Q: The target is a bacterial acyl carrier protein: MPGPSTTPDAAARPAGTPDRASVQSRTGERDRVLSDVVAMITEVIGPDELVGIDIGDDTSFQEDLEVESIEFVALSEQLMARYGAEVDFVGWMASMELDEIIALTVGDLVDFVVAPA

The starting nanobody, numbered sequentially, is: EVQLVESGGGLVRAGGSLRLSCAASLRTDDYIIYFAGWFRQDPGKEREFVAAISWDSGYTSYPDSVKGRFTISKDNARNAVYLQMNNLKPEDTAVYYCAVLTYNRRSGRLEKYWGQGTQVTVSS

Computed backbone of the complex, before any changes:
Amino acid sequence: MPGPSTTPDAAARPAGTPDRASVQSRTGERDRVLSDVVAMITEVIGPDELVGIDIGDDTSFQEDLEVESIEFVALSEQLMARYGAEVDFVGWMASMELDEIIALTVGDLVDFVVAPA
Amino acid sequence: EVQLVESGGGLVRAGGSLRLSCAASLRTDDYIIYFAGWFRQDPGKEREFVAAISWDSGYTSYPDSVKGRFTISKDNARNAVYLQMNNLKPEDTAVYYCAVLTYNRRSGRLEKYWGQGTQVTVSS
């Protein structure tokens, strides 16, 4: 019943401070997803093709990595296998206009993966 | 080039069913289909995403408005895409378009192709 449970401290319980833990967890999750995506790109393209290229959020798949369409298919299949059950890649990719696909960056992909469902 | 021809539209009462078909004609083996999908459009409005399927793995996606009522499927041998539409509602009335995202081996480019559209009318 509510009477004794209405202490002022109950509303701000330290055991229930998920905002700080949630922020740290999301930052760590994004870093992990970025690392996973970079590893997938490296596998698909080949490390020899990436000499001298630092992959980061602003890296464009077409402009910076020069991802050919066949390599993009391989990357898309790996992404769907890794994240597809929990992330709607099919809907996301199908809904993009062609100019959006051409302008896609690594950061856009990472943000899509970590976005709330 | 790739040509898409939709069929199967028509007039149906609310609660009824229709099956749409989309046949892709690929002039040469230069084209690889990556994704196929269905979209719909009322006059004067933007096209609305209805369903999509990844061509090799077969993963599907639907918006909440049709989830559980519509099913996309494919036949890779025939380069065909289907949309089974069940429990149709008057708000499903639209022109339905199929679309494919392809890779063209000759140009090295991604290309998106659209069908001509087929009318679906759901009467109360």
């Amino acid at each position: 019943m509510p009477g004794p449970s209405t202490t002022p401290d109950a509303a701000a319980r330290p055991a229930g401070t998920p905002d700080r833990a949630s922020v740290q967890s999301r930052t760590g999750e994004r870093d992990r997803v970025l690392s996973d995506v970079v590893a997938m790109i490296t596998e698909v393209i080949g490390p020899d093709e990436l000499v001298g290229i630092d992959i980061g959020d602003d890296t464009s798949f077409q402009e910076d990595l020069e991802v050919e369409s066949i390599e993009f298919v391989a990357l898309s299949e790996q992404l769907m296998a890794r994240y597809g059950a929990e992330v709607d890649f099919v809907g996301w990719m199908a809904s993009m206009e062609l100019d959006e696909i051409i302008a896609l960056t690594v950061g856009d992909l990472v943000d899509f993966v970590v976005a709330p469902a | 080039e790739v040509q898409l021809v939709e069929s199967g539209g028509g007039l149906v009462r609310a609660g009824g069913s229709l099956r749409l078909s989309c046949a892709a004609s690929l002039r040469t083996d230069d084209y690889i289909i990556y994704f196929a999908g269905w979209f719909r459009q009322d006059p004067g409005k933007e096209r609305e995403f209805v369903a999509a399927i990844s061509w090799d793995s077969g993963y599907t996606s639907y918006p909440d408005s049709v989830k559980g009522r519509f099913t996309i499927s494919k036949d890779n041998a025939r380069n065909a895409v289907y949309l089974q539409m069940n429990n149709l509602k008057p708000e499903d009335t639209a022109v339905y378009y199929c679309a494919v995202l392809t890779y063209n081996r000759r140009s090295g480019r991604l290309e998106k192709y659209w069908g001509q559209g087929t009318q679906v009318t759901v009467s109360s």

A: Every structure and every effect on binding described here comes from computation, not from an experiment.

Q: What happens to binding if we go with Ser61 to His, Tyr103 to Leu and Lys112 to Ile in the nanobody?

A: It is predicted to get much weaker. In the parent, the best design so far, CDR2's Ser61 hydrogen-bonds to target Asp88 and touches Val90. In CDR3, Tyr103 rests on target Ser69, and Lys112 hydrogen-bonds to the backbone of Ala94 and Met96. The candidate has no reliable bound structure, and no single mutation can be blamed.

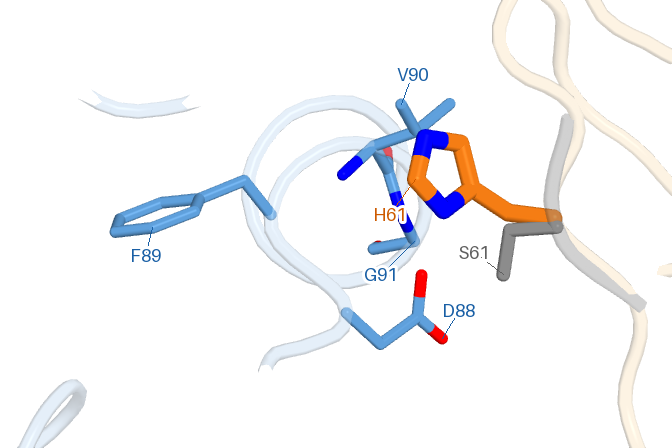
Ser61 to His overlaid on the parent's pose near target Asp88 and Val90, with the old side chain gray, the new one orange and target residues blue. The close-ups each come from a single predicted structure, whose polar contacts are dashed; the description keeps to bonds found in a majority of the models.

Q: Characterise the effect of Phe35 to Tyr, Ser57 to Arg and Thr60 to Lys.

A: Strongly unfavourable, by prediction. CDR1's Phe35 normally lies against target Val90 and Met93, a greasy patch that may not welcome a hydroxyl. In CDR2, Ser57 only grazes Glu77 and Met80, and Thr60 makes no lasting contact. With all three changed, the nanobody cannot be placed with confidence.

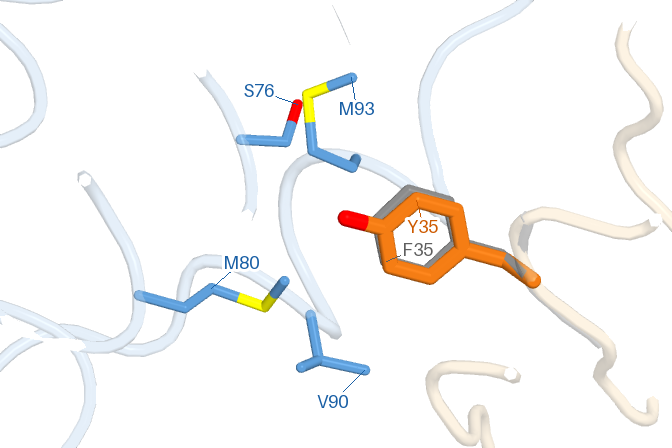
Phe35 to Tyr overlaid on the parent's pose, near target Val90 and Met93.

Q: Does Ser54 to Leu enhance binding?

A: No, predicted binding is essentially unaltered. This CDR2 serine just brushes target Val90, whereas leucine packs against both Met80 and Val90. Binder Phe35 and Phe39 also reach Ala94. Leucine suits these nonpolar neighbours, but the added contacts bring no clear gain, so the parent stays.

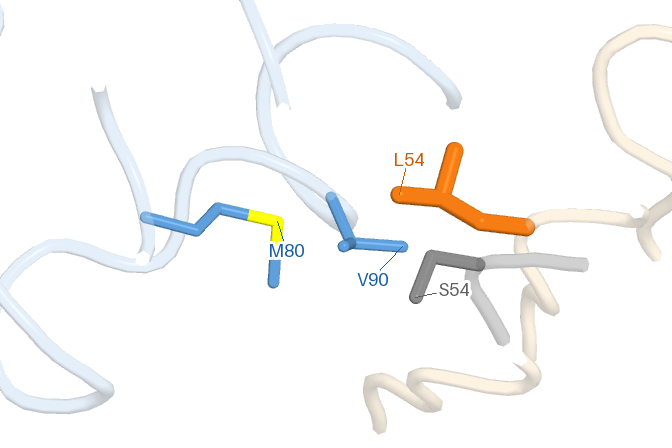
Ser54 to Leu, with target Met80 and Val90.

Q: What happens if we go with Tyr34 to Asp and Leu110 to Ile?

A: Very little; modelled binding is roughly unchanged. CDR1's Tyr34 packs against target Ser69 and Val73 and hydrogen-bonds to the Ser69 backbone. Aspartate gives up the packing but still bonds to Ser69. In CDR3, residue 110 trades Ser69 for Ile101, while binder Phe39 and Phe49 pick up Ala94. Gains may offset losses, and neither mutation is kept.

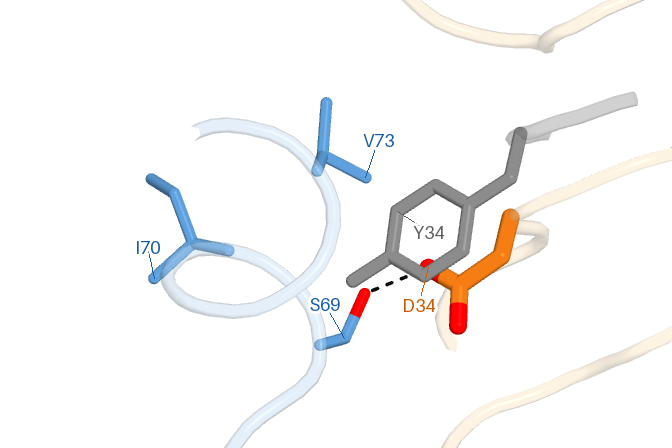
Tyr34 to Asp, with target Ser69, Ile70 and Val73.

Q: Characterise the effect of Lys112 to Tyr.

A: Predicted binding suffers badly. The lysine's hydrogen bonds to the target backbone at Ala94 and Met96 give way to no convincing complex at all. A flexible chain tipped with a positive charge suits exposed backbone carbonyls, and a stiff, neutral ring is probably a poor substitute.

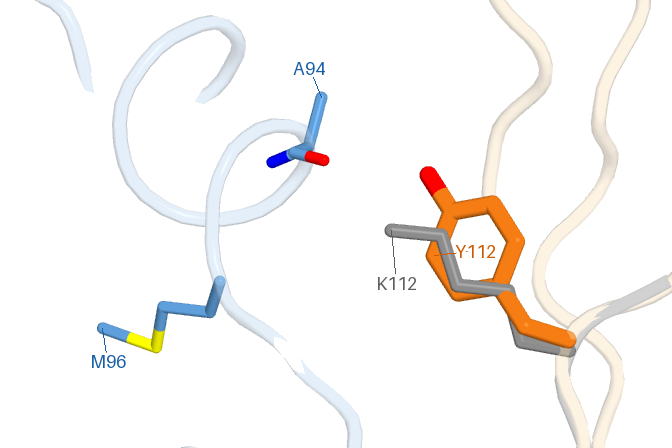
Lys112 to Tyr overlaid on the parent's pose, near target Ala94 and Met96.

Q: Does Leu110 to Ile enhance binding on its own?

A: No, binding is predicted to stay level. The side chain again leaves target Ser69 for Ile101, apparently an even exchange. That suggests the accompanying Tyr34 to Asp was also close to neutral. The parent keeps its leucine.

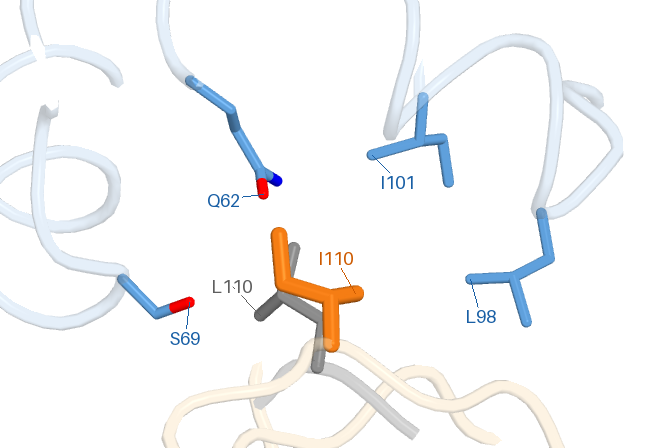
Leu110 to Ile, with target Ser69, Leu98 and Ile101.

Q: What happens if we go with Glu111 to Ile?

A: Expected binding hardly moves. Either side chain at this CDR3 position only skims target Leu98. Elsewhere, binder Tyr34 gains a hydrogen bond to Ser76, Tyr103 reaches Val73 and the Gly108 backbone bonds to Ser69, while Leu101 loses target Ile101. The reshuffle brings no net benefit and is not adopted.

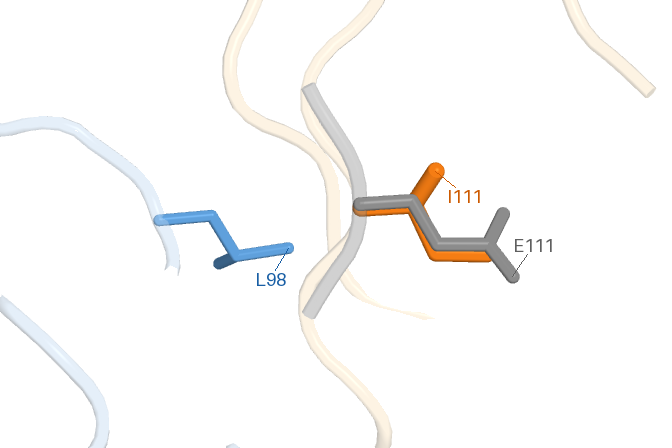
Glu111 to Ile, with target Leu98.

Q: Characterise the effect of Tyr34 to Asp, Ile53 to Leu and Lys112 to Ile.

A: The prediction is very unfavourable. No dependable complex emerges. Asp34 was tolerated earlier, and CDR2's Ile53 scarcely meets target Val90. Suspicion falls on Lys112, whose backbone hydrogen bonds an isoleucine side chain cannot make, although this candidate does not isolate it.

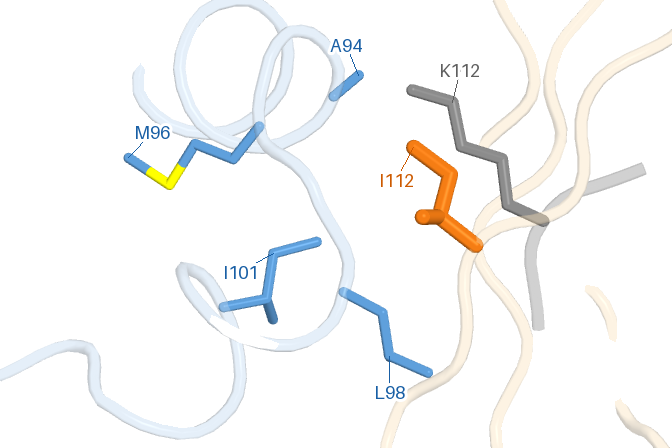
Lys112 to Ile, with target Ala94, Met96, Leu98 and Ile101.

Q: Does Tyr59 to Thr enhance binding?

A: No, computed binding is about the same. This CDR2 tyrosine leans on target Met80, and threonine keeps that contact while adding Val90. The aromatic ring therefore seems dispensable, but the parent is unchanged.

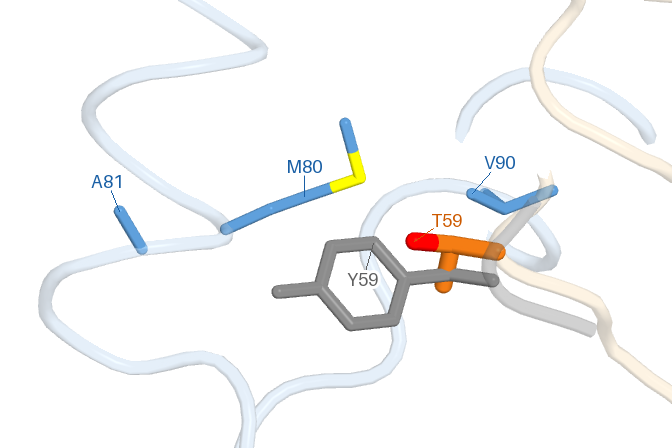
Tyr59 to Thr, with target Met80, Ala81 and Val90.

Q: What happens if we go with Leu101 to Ile, Gly108 to Tyr and Leu110 to Val, all in CDR3?

A: Predicted binding is roughly unchanged. Binder residue 101 keeps target Ile101 and adds Ala94. Val110 leaves Ser69 for target Ile101, and its backbone hydrogen-bonds to Gln62. Residue 108 stays peripheral, brushing Gln62 instead of Glu68 and Ser69. Binder Phe39 also meets Ser95, and Ala52 meets Val90. These aliphatic swaps look tolerated, but none is carried forward.

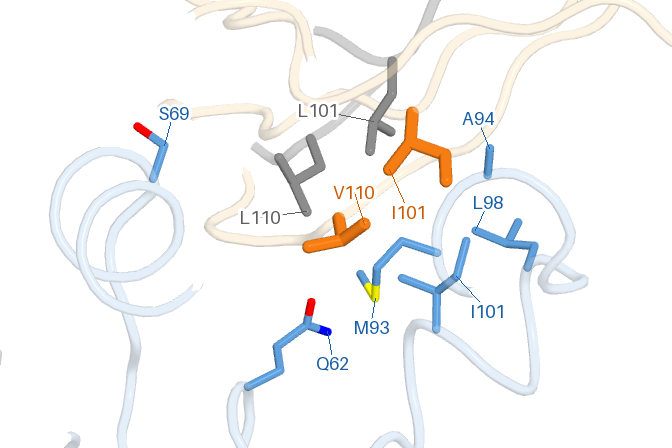
Leu110 to Val and Leu101 to Ile, with target Gln62, Ser69, Ala94 and Ile101.

Q: Characterise the effect of Asp29 to Ser.

A: Favourable: predicted binding improves, and this candidate becomes the parent. Neither residue at this CDR1 position touches the target consistently, so contacts do not explain the gain. Removing a negative charge might help against such an acidic protein, or the loop may settle differently.

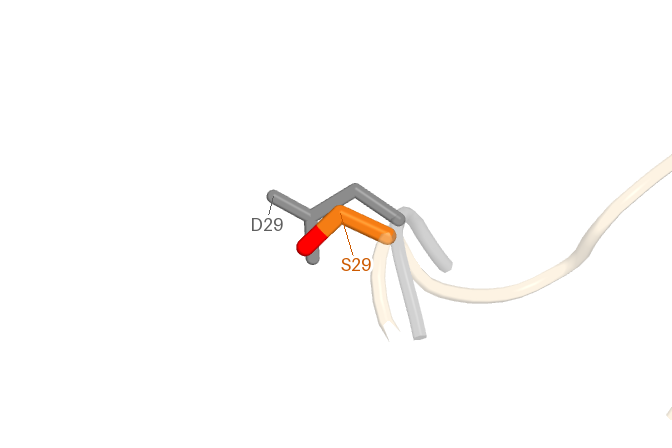
Asp29 to Ser, with the old binder overlaid on the new pose and no target residue near enough to draw.

Q: Does adding Ser54 to Leu and Asp56 to Ser enhance binding?

A: Yes, it is predicted to, and both join the parent. In CDR2, Asp56 had no stable contact, whereas Ser56 hydrogen-bonds to target Glu77. Residue 54 goes from grazing Val73 to grazing Glu77, Met80 and Val90. Binder Tyr34 gains a hydrogen bond to the Phe72 backbone, and Tyr103 packs against Ser69. Removing an acid near Glu77 plausibly relieves repulsion. Leu54 alone was neutral, but in an earlier parent, so the credit remains uncertain.

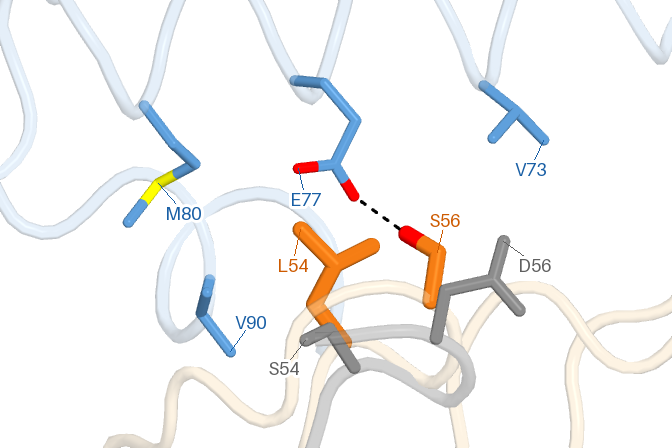
Ser54 to Leu and Asp56 to Ser, with the old binder overlaid on the new pose, near target Val73, Glu77, Met80 and Val90.

Q: What happens if we go with Phe35 to Trp and Gly108 to Ala?

A: Modelled binding gets far weaker. Phe35 now nestles among target Phe89, Val90 and Met93, but tryptophan packs only against Ala94. Neighbouring Tyr34 loses its hold on Phe72 and Ser76, and new contacts from binder Phe39 to Ala94 and Leu54 to Val90 do not compensate. Residue 108 skims Ser69 either way, so the oversized ring is the likelier cause.

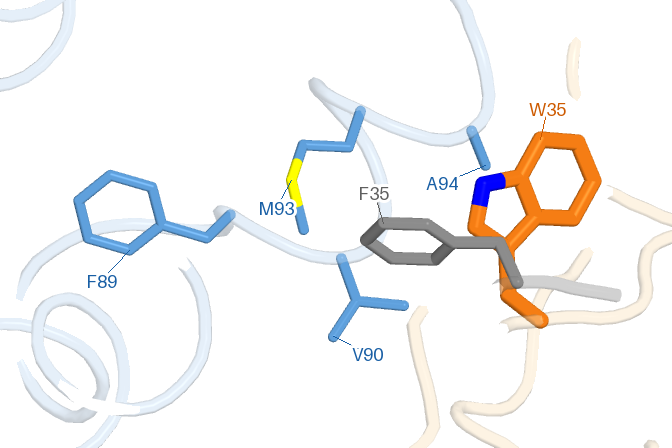
Phe35 to Trp, with target Phe89, Val90, Met93 and Ala94.

Q: Characterise the effect of Phe35 to Tyr alone.

A: Strongly unfavourable in the prediction. Tyrosine keeps target Met93 and gains Ala94, but loses Phe89 and Val90. Binder Tyr34 loses its hydrogen bond to Phe72 and its packing with Ser76, although Ser57 gains Glu77. One added hydroxyl is enough, suggesting a snug nonpolar site with little room beyond phenylalanine.

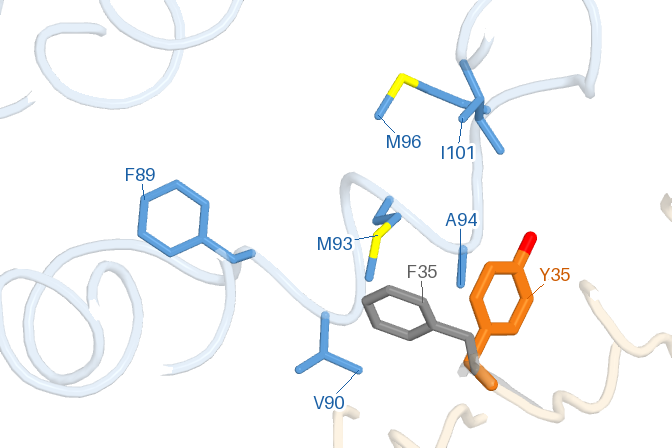
Phe35 to Tyr, with target Phe89, Val90, Met93 and Ala94.

Q: Do Ser61 to Lys and Tyr103 to Phe enhance binding?

A: No, they sharply reduce predicted binding. Ser61 had bonded to target Asp88 beside Val90, and Tyr103 had covered Ser69 and Val73, but the candidate has no trustworthy bound arrangement. Lysine might seem a natural partner for Asp88, yet it may be too large here, like histidine earlier. Neither was tried alone.

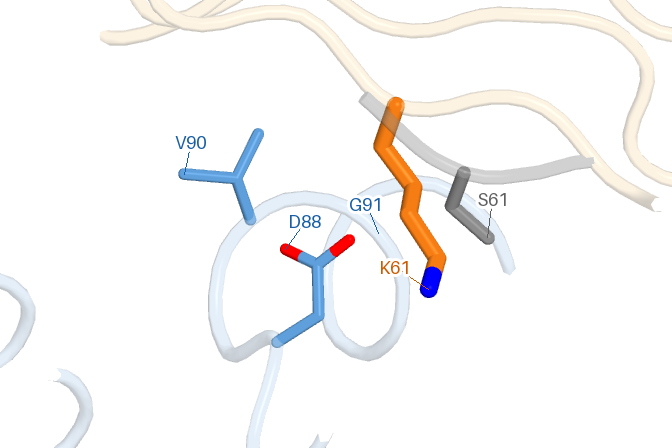
Ser61 to Lys, with target Asp88, Val90 and Gly91.

Q: What happens if we go with Ser56 to Phe, Tyr59 to Phe and Tyr103 to Leu?

A: Predicted binding improves, and all three are kept. Residue 56 exchanges its hydrogen bond to target Glu77 for packing against Val73, Phe59 stays on Met80, and Leu103 keeps Ser69 while trading Val73 for Phe72. Binder Phe35 gains Ala94, Leu54 settles against Met80, and Arg105 forms a backbone-to-backbone hydrogen bond with Ser69. Tyr34's bond to Phe72, Lys112's bond to Ala94 and Leu101's contact with target Ile101 are lost. Better nonpolar coverage of the helical surface may outweigh those losses, though no single mutation can take the credit.

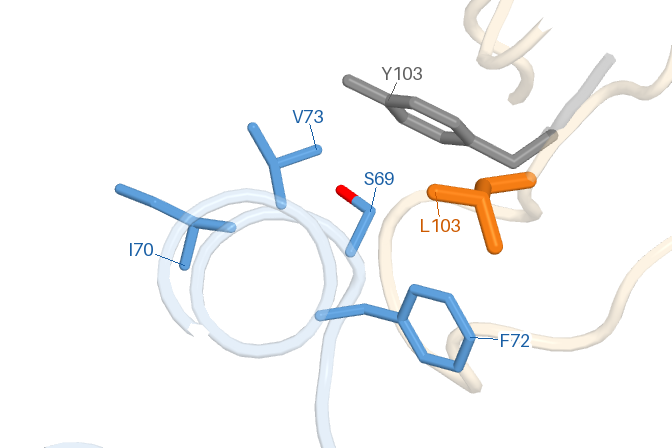
Tyr103 to Leu, with target Ser69, Ile70, Phe72 and Val73.

Q: Which design is best overall?

A: This one, with far better predicted binding than the start and a confidently modelled interface. It carries Asp29 to Ser, Ser54 to Leu, Asp56 to Phe, Tyr59 to Phe and Tyr103 to Leu: EVQLVESGGGLVRAGGSLRLSCAASLRTSDYIIYFAGWFRQDPGKEREFVAAILWFSGFTSYPDSVKGRFTISKDNARNAVYLQMNNLKPEDTAVYYCAVLTLNRRSGRLEKYWGQGTQVTVSS

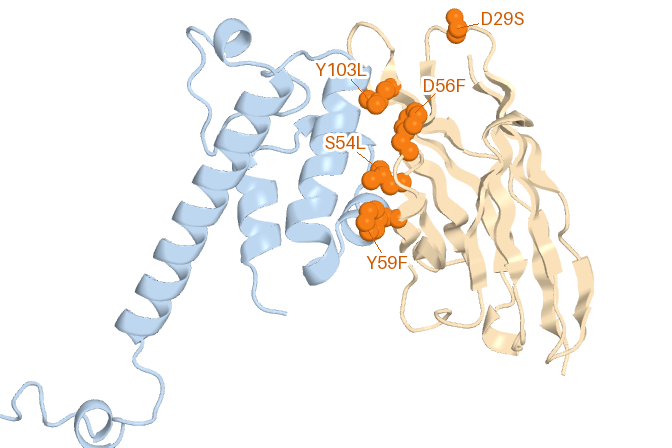
The final complex, with the target pale blue, the binder pale orange and side chains that differ from the start as orange spheres.

Q: What does this target want from a binder?

A: The predictions favour nonpolar side chains over its helices. Binder Phe35 is central, sitting on target Val90, Met93 and Ala94, with framework Phe49 beside it on Gly91 and Ala94. Leu54 and Phe59 cover Met80, Phe56 covers Val73, and Leu103 and Tyr34 meet Phe72. Hydrogen bonds border this surface, from Ser61 to target Asp88, Tyr34 to Ser76, and the CDR3 backbone to Gln62, Val67 and Ser69.

They also favour uncharged residues over aspartate at binder position 29, and probably at 56, while positions 59, 101, 110 and 111 tolerate some variation. They argue against enlarging Phe35 and, less conclusively, Ser61. Lys112 appears worth keeping too, although it ends up packed against target Leu98, so its original hydrogen bonds may not be the whole reason.